# Nanobody variants against DsbD

The starting design is a 124-residue nanobody modelled against the thiol:disulfide interchange protein DsbD from Gammaproteobacteria.

Target sequence: MGQTQAHLNFTQIKNVDELNSALAEAKGKAVMLDLYADWCVACKEFEKYTFSDPQVQSALKETVLLQANVTANNAQDKALLKQLNVLGLPTILFFNQQGQEQPEQRVTGFMDAAAFSAHLRNRQP

Starting design: QVQLVESGGGLVQAGGSLRLSCAASGRISSNYAMGWFRRAPGKEREFVATIRWSDGRTFYTDSVKGRFTISRDHAKNTVSLQMNSLRPEDTAVYYCAAMLQWTGRGAYIIAFYWGQGTRVTVSA

Predicted structure:
């Protein structure tokens, strides 16, 4: 039995090839990629306080949700972070309906639910 | 650059306790989390506990919640792991880590600093 707390359902990706495949499958929908690790305190705060919020979950209803879990900090994880130019955690990447990343929309560091909901509304499709 | 030295490992019977300590040389700024990882024989290193240096906020892997307590001491530049109710499955080499966290100022995730590890053996 998994934990019953409300949380978003993320599809796991391990590398850029899996990301590109997921982007191709998500055609016509925006995509959010969450870079996450268990040792990342602010990532845990995002999960506990922001991703759990019903308003945030509603705003992400039509968004394809991807996550890369880099807890192991192994060669595969480091390569993915380097390829995506992710300098620290948490970092959240946003891709438009054509699968193109909108780098100006990256979220770096913790945002509470109100701020994150506002950020999501400012994503121009 | 940060250098980390662990101490406090050893042999203990199941149900016993150990306190691990990690001394950092070099400046640990508010951008860091400190933590403990462990590697059992034949396994990948796994996360155990983390503490944000600035405010002391903690997180634990599920298997150690309620048994392990991480703490930090700004004055001594140390982080500690109090391990209670030890079980044979806690047997591992325990590593201290300093992890640069994102602050929105271009912090680097690859600024991972590791200690050499201290062995903990929990006998049945």
């Amino acid at each position: 039995m998994g934990q019953t707390q409300a949380h978003l359902n993320f599809t796991q990706i391990k590398n850029v090839d899996e990301l590109n495949s997921a982007l191709a499958e998500a055609k016509g929908k925006a995509v959010m990629l969450d870079l996450y690790a268990d040792w990342c305190v602010a990532c845990k705060e995002f999960e506990k306080y922001t991703f759990s919020d019903p308003q945030v979950q509603s705003a992400l209803k039509e968004t394809v949700l991807l996550q890369a879990n880099v807890t192991a900090n192994n060669a595969q994880d480091k390569a993915l972070l380097k390829q995506l130019n992710v300098l620290g955690l948490p970092t959240i990447l946003f891709f438009n309906q054509q699968g193109q990343e909108q780098p100006e929309q990256r979220v770096t560091g913790f945002m509470d639910a109100a701020a994150f909901s506002a950020h999501l509304r400012n994503r121009q499709p | 650059q940060v250098q980390l030295v662990e101490s406090g490992g050893g042999l203990v019977q199941a149900g016993g306790s150990l306190r691990l300590s990690c001394a950092a040389s070099g400046r640990i700024s508010s951008n860091y989390a400190m933590g403990w990882f462990r590697r059992a024989p034949g396994k990948e290193r796994e996360f155990v506990a983390t503490i944000r240096w600035s405010d002391g906020r903690t997180f634990y892997t599920d298997s150690v919640k309620g048994r392990f307590t991480i703490s930090r001491d700004h004055a001594k530049n140390t982080v500690s792991l109090q391990m209670n109710s030890l079980r044979p499955e806690d047997t591992a080499v325990y590593y201290c880590a300093a992890m640069l966290q994102w602050t929105g100022r271009g912090a680097y995730i690859i600024a991972f600093y590791w200690g050499q590890g201290t062995r903990v053996t929990v006998s049945a």

Numbering is sequential along each chain and follows no antibody scheme. The binder surrounds target loop residue W39 with framework F37 and F47, CDR2 T50, and CDR3 M99 and F112. Its CDR2 residues R52, R57 and F59 lie against the helical stretch carrying target V41 and E45, while CDR3 makes backbone hydrogen bonds to the target's L87–L89 loop. All structures and outcomes here are computed predictions, untested by experiment.

1. The first candidate is R57T/Q101F/Y108F. Binder R57 forms a salt bridge with target E45, hydrogen-bonds to Y49 and touches V41, while binder Q101 and Y108 only graze the target. The variant is predicted to bind about as well, and the starting design stays. T57 keeps only target V41, and F108 gains packing and a backbone hydrogen bond at target G88. Losses and gains may cancel, or each may be small.

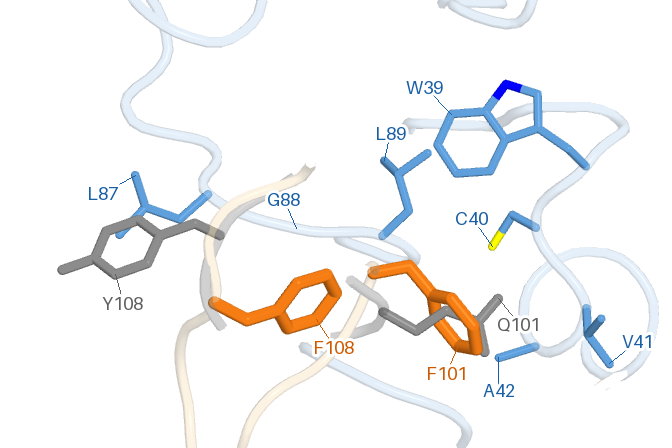
Y108F and Q101F near target W39, V41 and L87–L89, with old side chains gray, new ones orange and target residues blue. Each close-up shows one of several predicted models, with close polar atoms joined by dashes; some don't hold up in repeat predictions, and the text doesn't count them.

2. T58A changes a CDR2 residue that has no lasting target contact. Introducing it increases predicted affinity, and it is carried forward. A58 makes no steady contact either, so the contacts do not explain the gain.

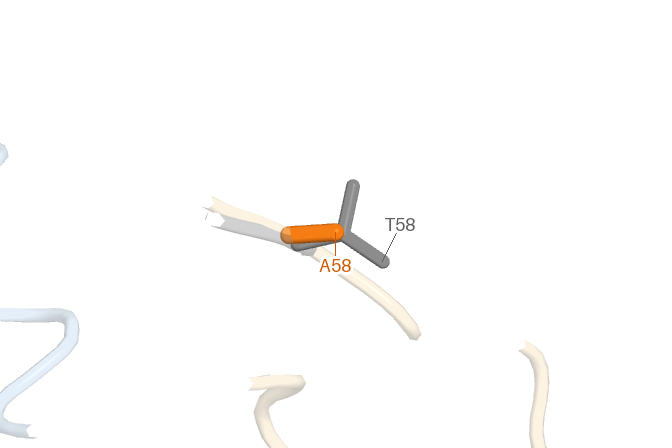
T58A, with no target residue close enough to draw.

3. A107R/F112I alters CDR3, where A107 brushes target L87 and F112 rests against target W39 and N73. In the model, the binder ends up binding better, and both mutations are kept. I112 holds the same partners, R107 remains peripheral, and binder Y108 now leans on target L87. A branched aliphatic side chain may fit beside the tryptophan better than a ring, though neither mutation is isolated.

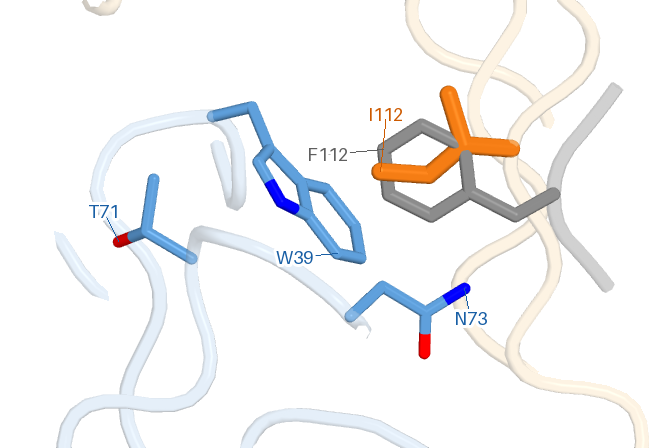
F112I beside target W39, T71 and N73.

4. Q101F/W102L replaces CDR3 residues that now touch target W39 and L87, respectively. Predicted affinity is far lower than that of the best design so far. The variant cannot be placed reliably, so its contacts are unknown. A ring at 101 might crowd the interface, or CDR3 might lose support from its tryptophan.

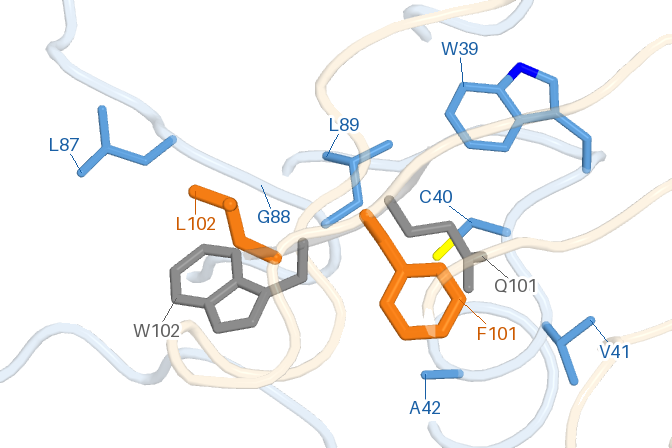
Q101F/W102L laid onto the earlier design's pose, near target W39, V41 and L87–L89.

5. R57Y replaces the CDR2 arginine that pairs with target E45 and touches V41 and Y49. This variant is predicted to bind far worse. Y57 retains only target V41, and neighbouring binder F59 loses its hold on target V41 and E45. Since candidate 1 gives up the same salt bridge without a net cost, the likelier problem is a bulky ring disturbing CDR2 packing.

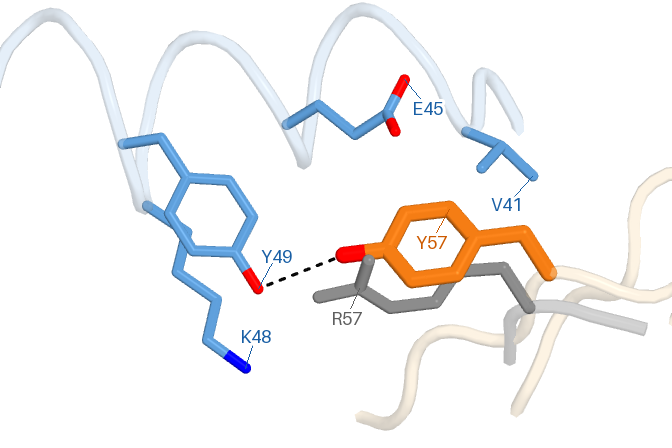
R57Y with target V41, E45, K48 and Y49.

6. A33W/I112Q changes a CDR1 alanine that skims target W39 and V41, and the isoleucine lying against target W39 and N73. Introducing the pair sharply decreases predicted affinity. No dependable pose emerges. Added bulk at 33 or a polar amide at 112 could each spoil the hydrophobic enclosure of the target's tryptophan.

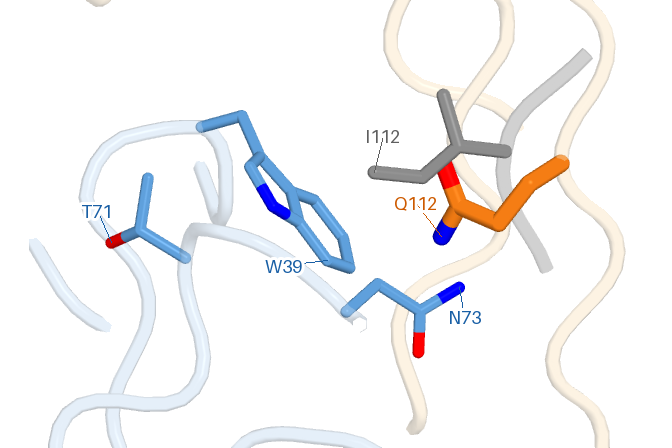
I112Q laid onto the earlier design's pose, beside target W39, T71 and N73.

7. In R57I/W102Y/I110F, the outgoing R57 pairs with target E45, W102 touches target L87, and I110 sits among target W39, G88 and L89. The binder ends up with weaker predicted binding. I57 keeps only target V41, Y102 hydrogen-bonds to target L89 and T108, and F110 additionally reaches target L81 and the L87 backbone. These new contacts apparently fail to offset a cost that cannot be assigned to one mutation.

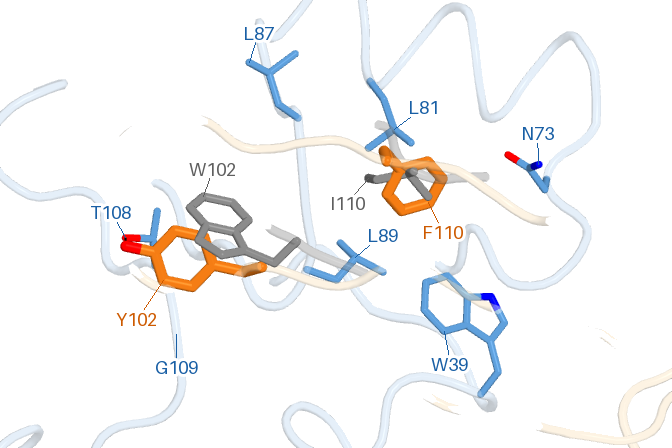
I110F and W102Y with target W39, L81, L87, L89 and T108.

8. F59Y/Y108E/I110V changes three packing residues: F59 meets target V41, K44 and E45, Y108 covers target L81, V86 and L87, and I110 touches target W39, G88 and L89. Computed affinity is lower than that of the best design so far. E108 scarcely reaches the target, Y59 loses target E45, and V110 trades target L89 for L81. A carboxylate probably suits the hydrophobic patch poorly, although the other mutations may contribute.

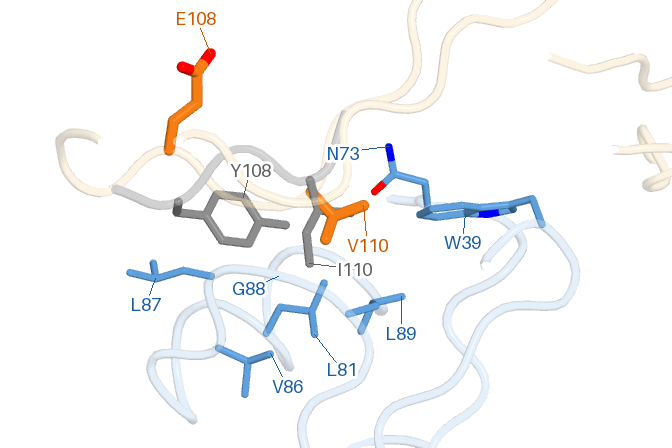
I110V and Y108E with target W39, L81 and V86–L89.

9. W102Y/G104V/A111E lies wholly in CDR3. W102 touches target L87, G104 has no stable partner, and A111 grazes target N73. The variant is predicted to bind better and becomes the best design so far. None of the new side chains engages the target firmly, but others shift: Y108 gains target L89, F59 gains target K48, and I110 leaves target G88 and L89. The benefit may come from a reshaped loop, with no single mutation identifiable as the cause.

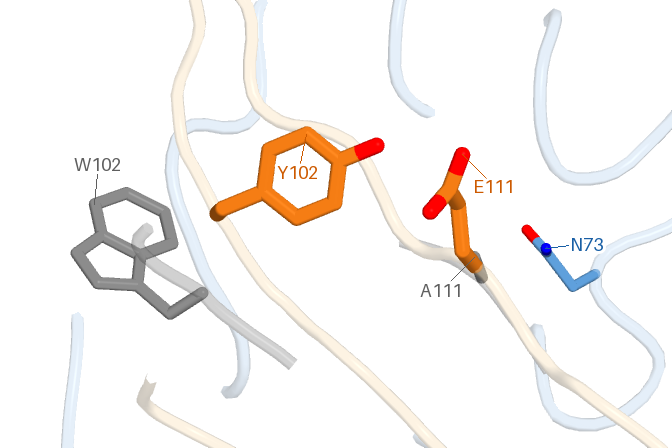
W102Y and A111E with target N73, the old binder laid onto the new pose.

10. Y32D/I110F alters a CDR1 tyrosine without steady contacts and the isoleucine that now sits against target W39 and N73, with a backbone hydrogen bond to the latter. Introducing them decreases modelled affinity. F110 keeps both partners but lacks that bond, and binder Y108 loses its packing and hydrogen bond at target L89. The larger ring may displace its neighbour, though an effect of D32 is not excluded.

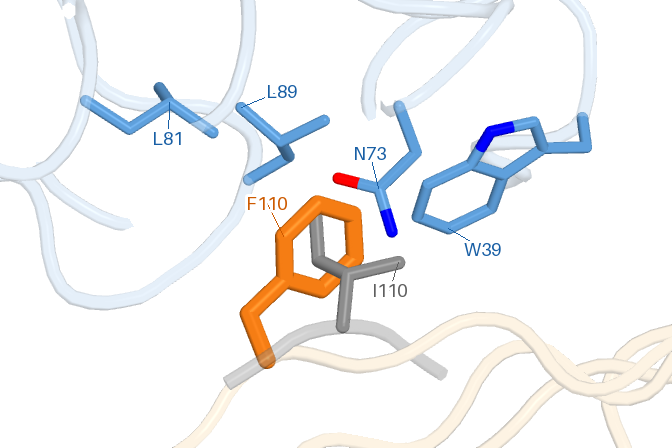
I110F among target W39, N73, L81 and L89.

11. E111L replaces a CDR3 glutamate at the edge of target N73. The binder is expected to bind about as well as before, and E111 stays. L111 finds no lasting partner, suggesting that neither charge nor hydrophobicity matters much here.

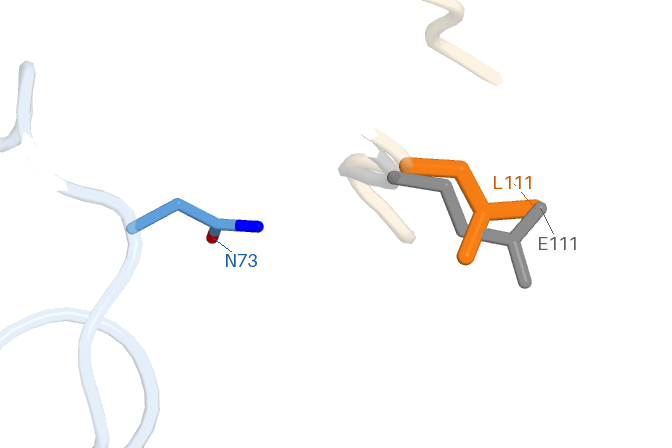
E111L near target N73.

12. F59R/Y108T/E111D removes the rings lying on the target's V41–K48 helical stretch and V86–L89 loop, and shortens the glutamate near target N73. Predicted affinity falls far below that of the best design so far. The model settles on no trustworthy pose. Losing both aromatic surfaces is a plausible cause, and R59 might also be repelled by target K44 and K48.

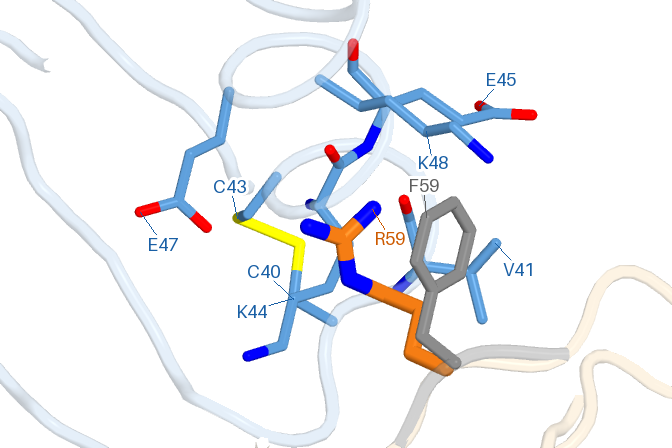
F59R laid onto the earlier design's pose, near target V41, K44, E45 and K48.

13. I110S puts a small polar residue in place of the isoleucine touching target W39 and N73. The variant is predicted to bind far worse. The pose shifts, S110 hydrogen-bonds to the backbone of target L87 and L89, and binder T50 loses its hydrogen bond to target W39. Hydrophobic bulk at 110 seems to seat the binder in a way the new polar contacts cannot.

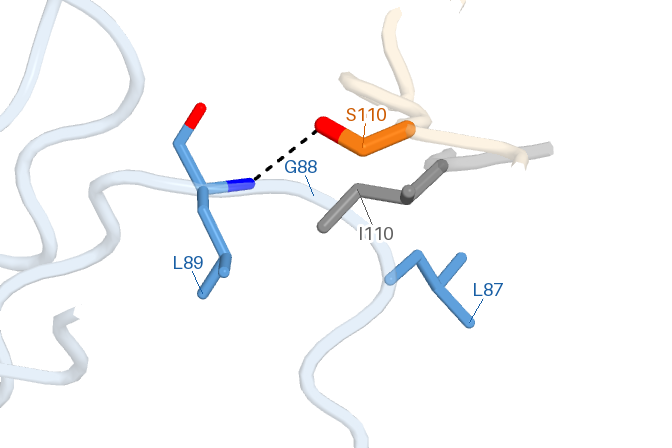
I110S with target L87, G88 and L89, the old binder laid onto the new pose.

14. T50D/R107K changes the threonine that touches target W39 and hydrogen-bonds to its backbone, along with an arginine near the like-charged target K82. Introducing both greatly decreases computed affinity. D50 still touches the tryptophan but loses the hydrogen bond, and K107 has no steady contact. Burying a carboxylate is the likelier cost, although the mutations are not separated.

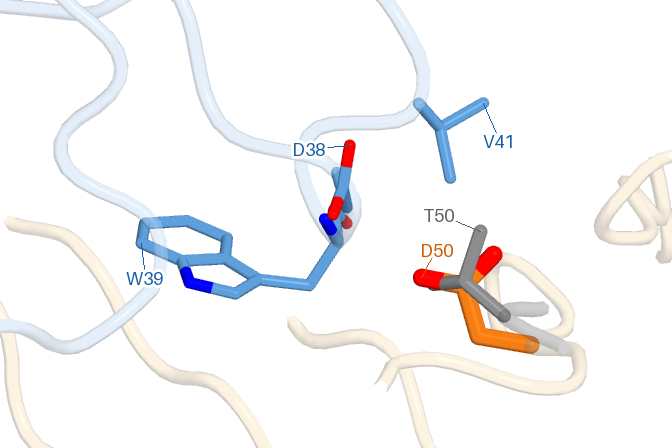
T50D beside target D38, W39 and V41.

15. R57T, now on its own, replaces the arginine touching target V41 and paired with E45. Predicted binding ends up about the same, and R57 is retained. T57 keeps the contact with target V41 without the salt bridge, so that charge pair appears dispensable, perhaps because binder R52 also pairs with target E45.

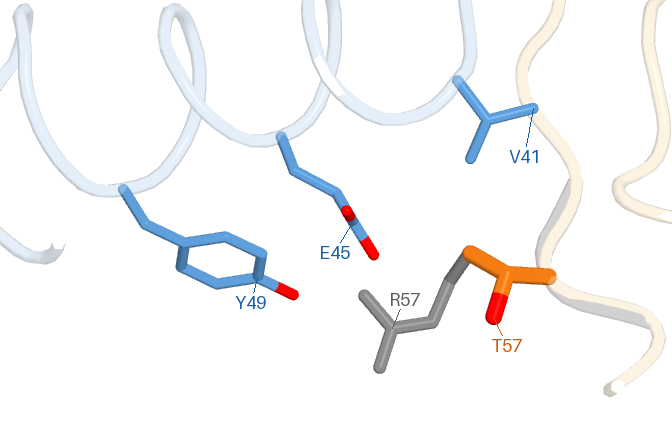
R57T with target V41, E45 and Y49.

16. R52N/M99I/Q101F changes the other arginine on target V41 and E45, plus two CDR3 residues lying against target W39. Modelled affinity is far lower than that of the best design so far. The binder adopts a different pose, with N52, I99 and F101 meeting target D17, A24 and N20, respectively. This probably reflects a lost fit at the original site more than a useful alternative.

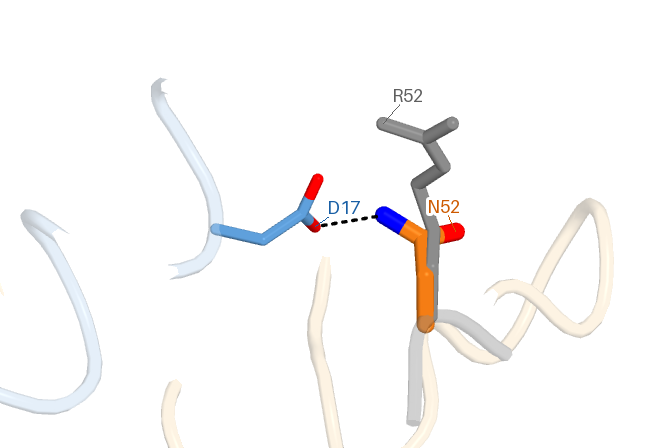
R52N with target D17, the old binder laid onto the new pose.

17. F59N/I112H makes two hydrophobic residues polar: F59 spans target V41, K44, E45 and K48, and I112 touches target W39 and N73. The variant is expected to bind far worse. N59 hydrogen-bonds to the target D38 backbone but keeps only K44 of its former partners. H112 holds its contacts, while binder F37 loses target W39. A new hydrogen bond seems a poor exchange for nonpolar packing.

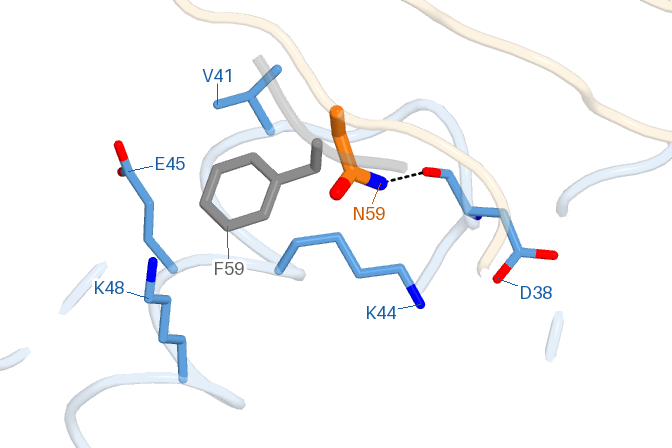
F59N with target D38, V41, K44, E45 and K48.

18. R52Y/R57V/M99L removes both arginines that meet target V41 and E45, and the methionine against target W39. The binder ends up with far weaker predicted binding. Its placement is too uncertain to yield contacts. Leaving target E45 without either partner may be responsible, as may the changed shapes at binder positions 52 and 99.

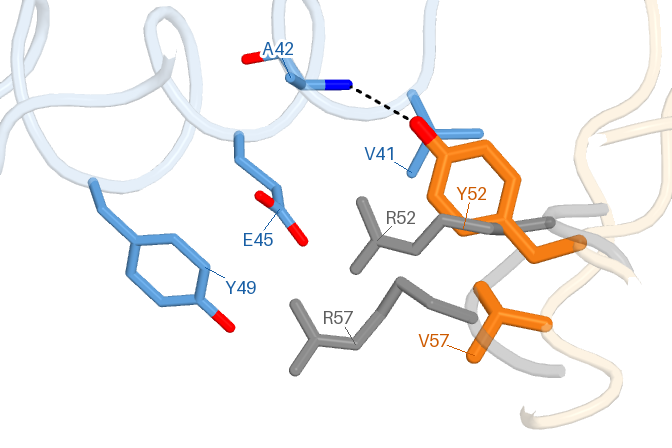
R52Y and R57V with target V41, A42, E45 and Y49.

The best design overall is candidate 9, which carries T58A/W102Y/G104V/A107R/A111E/F112I. It is predicted to bind far better than the starting design, with a confidently modelled interface.

Final design: QVQLVESGGGLVQAGGSLRLSCAASGRISSNYAMGWFRRAPGKEREFVATIRWSDGRAFYTDSVKGRFTISRDHAKNTVSLQMNSLRPEDTAVYYCAAMLQYTVRGRYIIEIYWGQGTRVTVSA

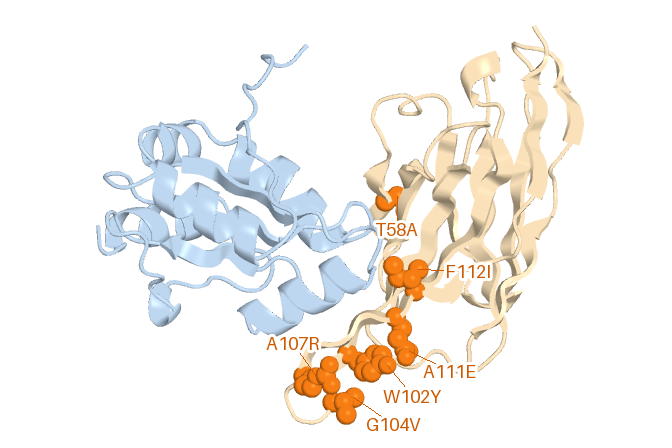
The final complex, with the target pale blue, the binder pale orange and side chains that differ from the start as orange spheres.

The predictions favor a close, largely nonpolar enclosure of target W39, built from binder F37, F47, M99, Q101, I110 and I112, with T50 hydrogen-bonding to the target backbone. Isoleucine fares best among the residues tried at 110 and 112. On either side, they favor an aromatic residue: F59 on the target's helical stretch and Y108 on its V86–L89 loop. Binder R52 appears worth keeping opposite target E45, although it is only ever changed alongside other residues. Binder position 57 accepts arginine or threonine, and 111 accepts glutamate or leucine.

The clearest things to avoid are tyrosine at 57 and serine at 110. Combined mutations also argue against a charge at 50, polar residues at 112, phenylalanine at 110, and loss of the rings at 59 and 108. Positions without steady contacts still deserve attention, since alanine at 58 improves predicted binding by itself.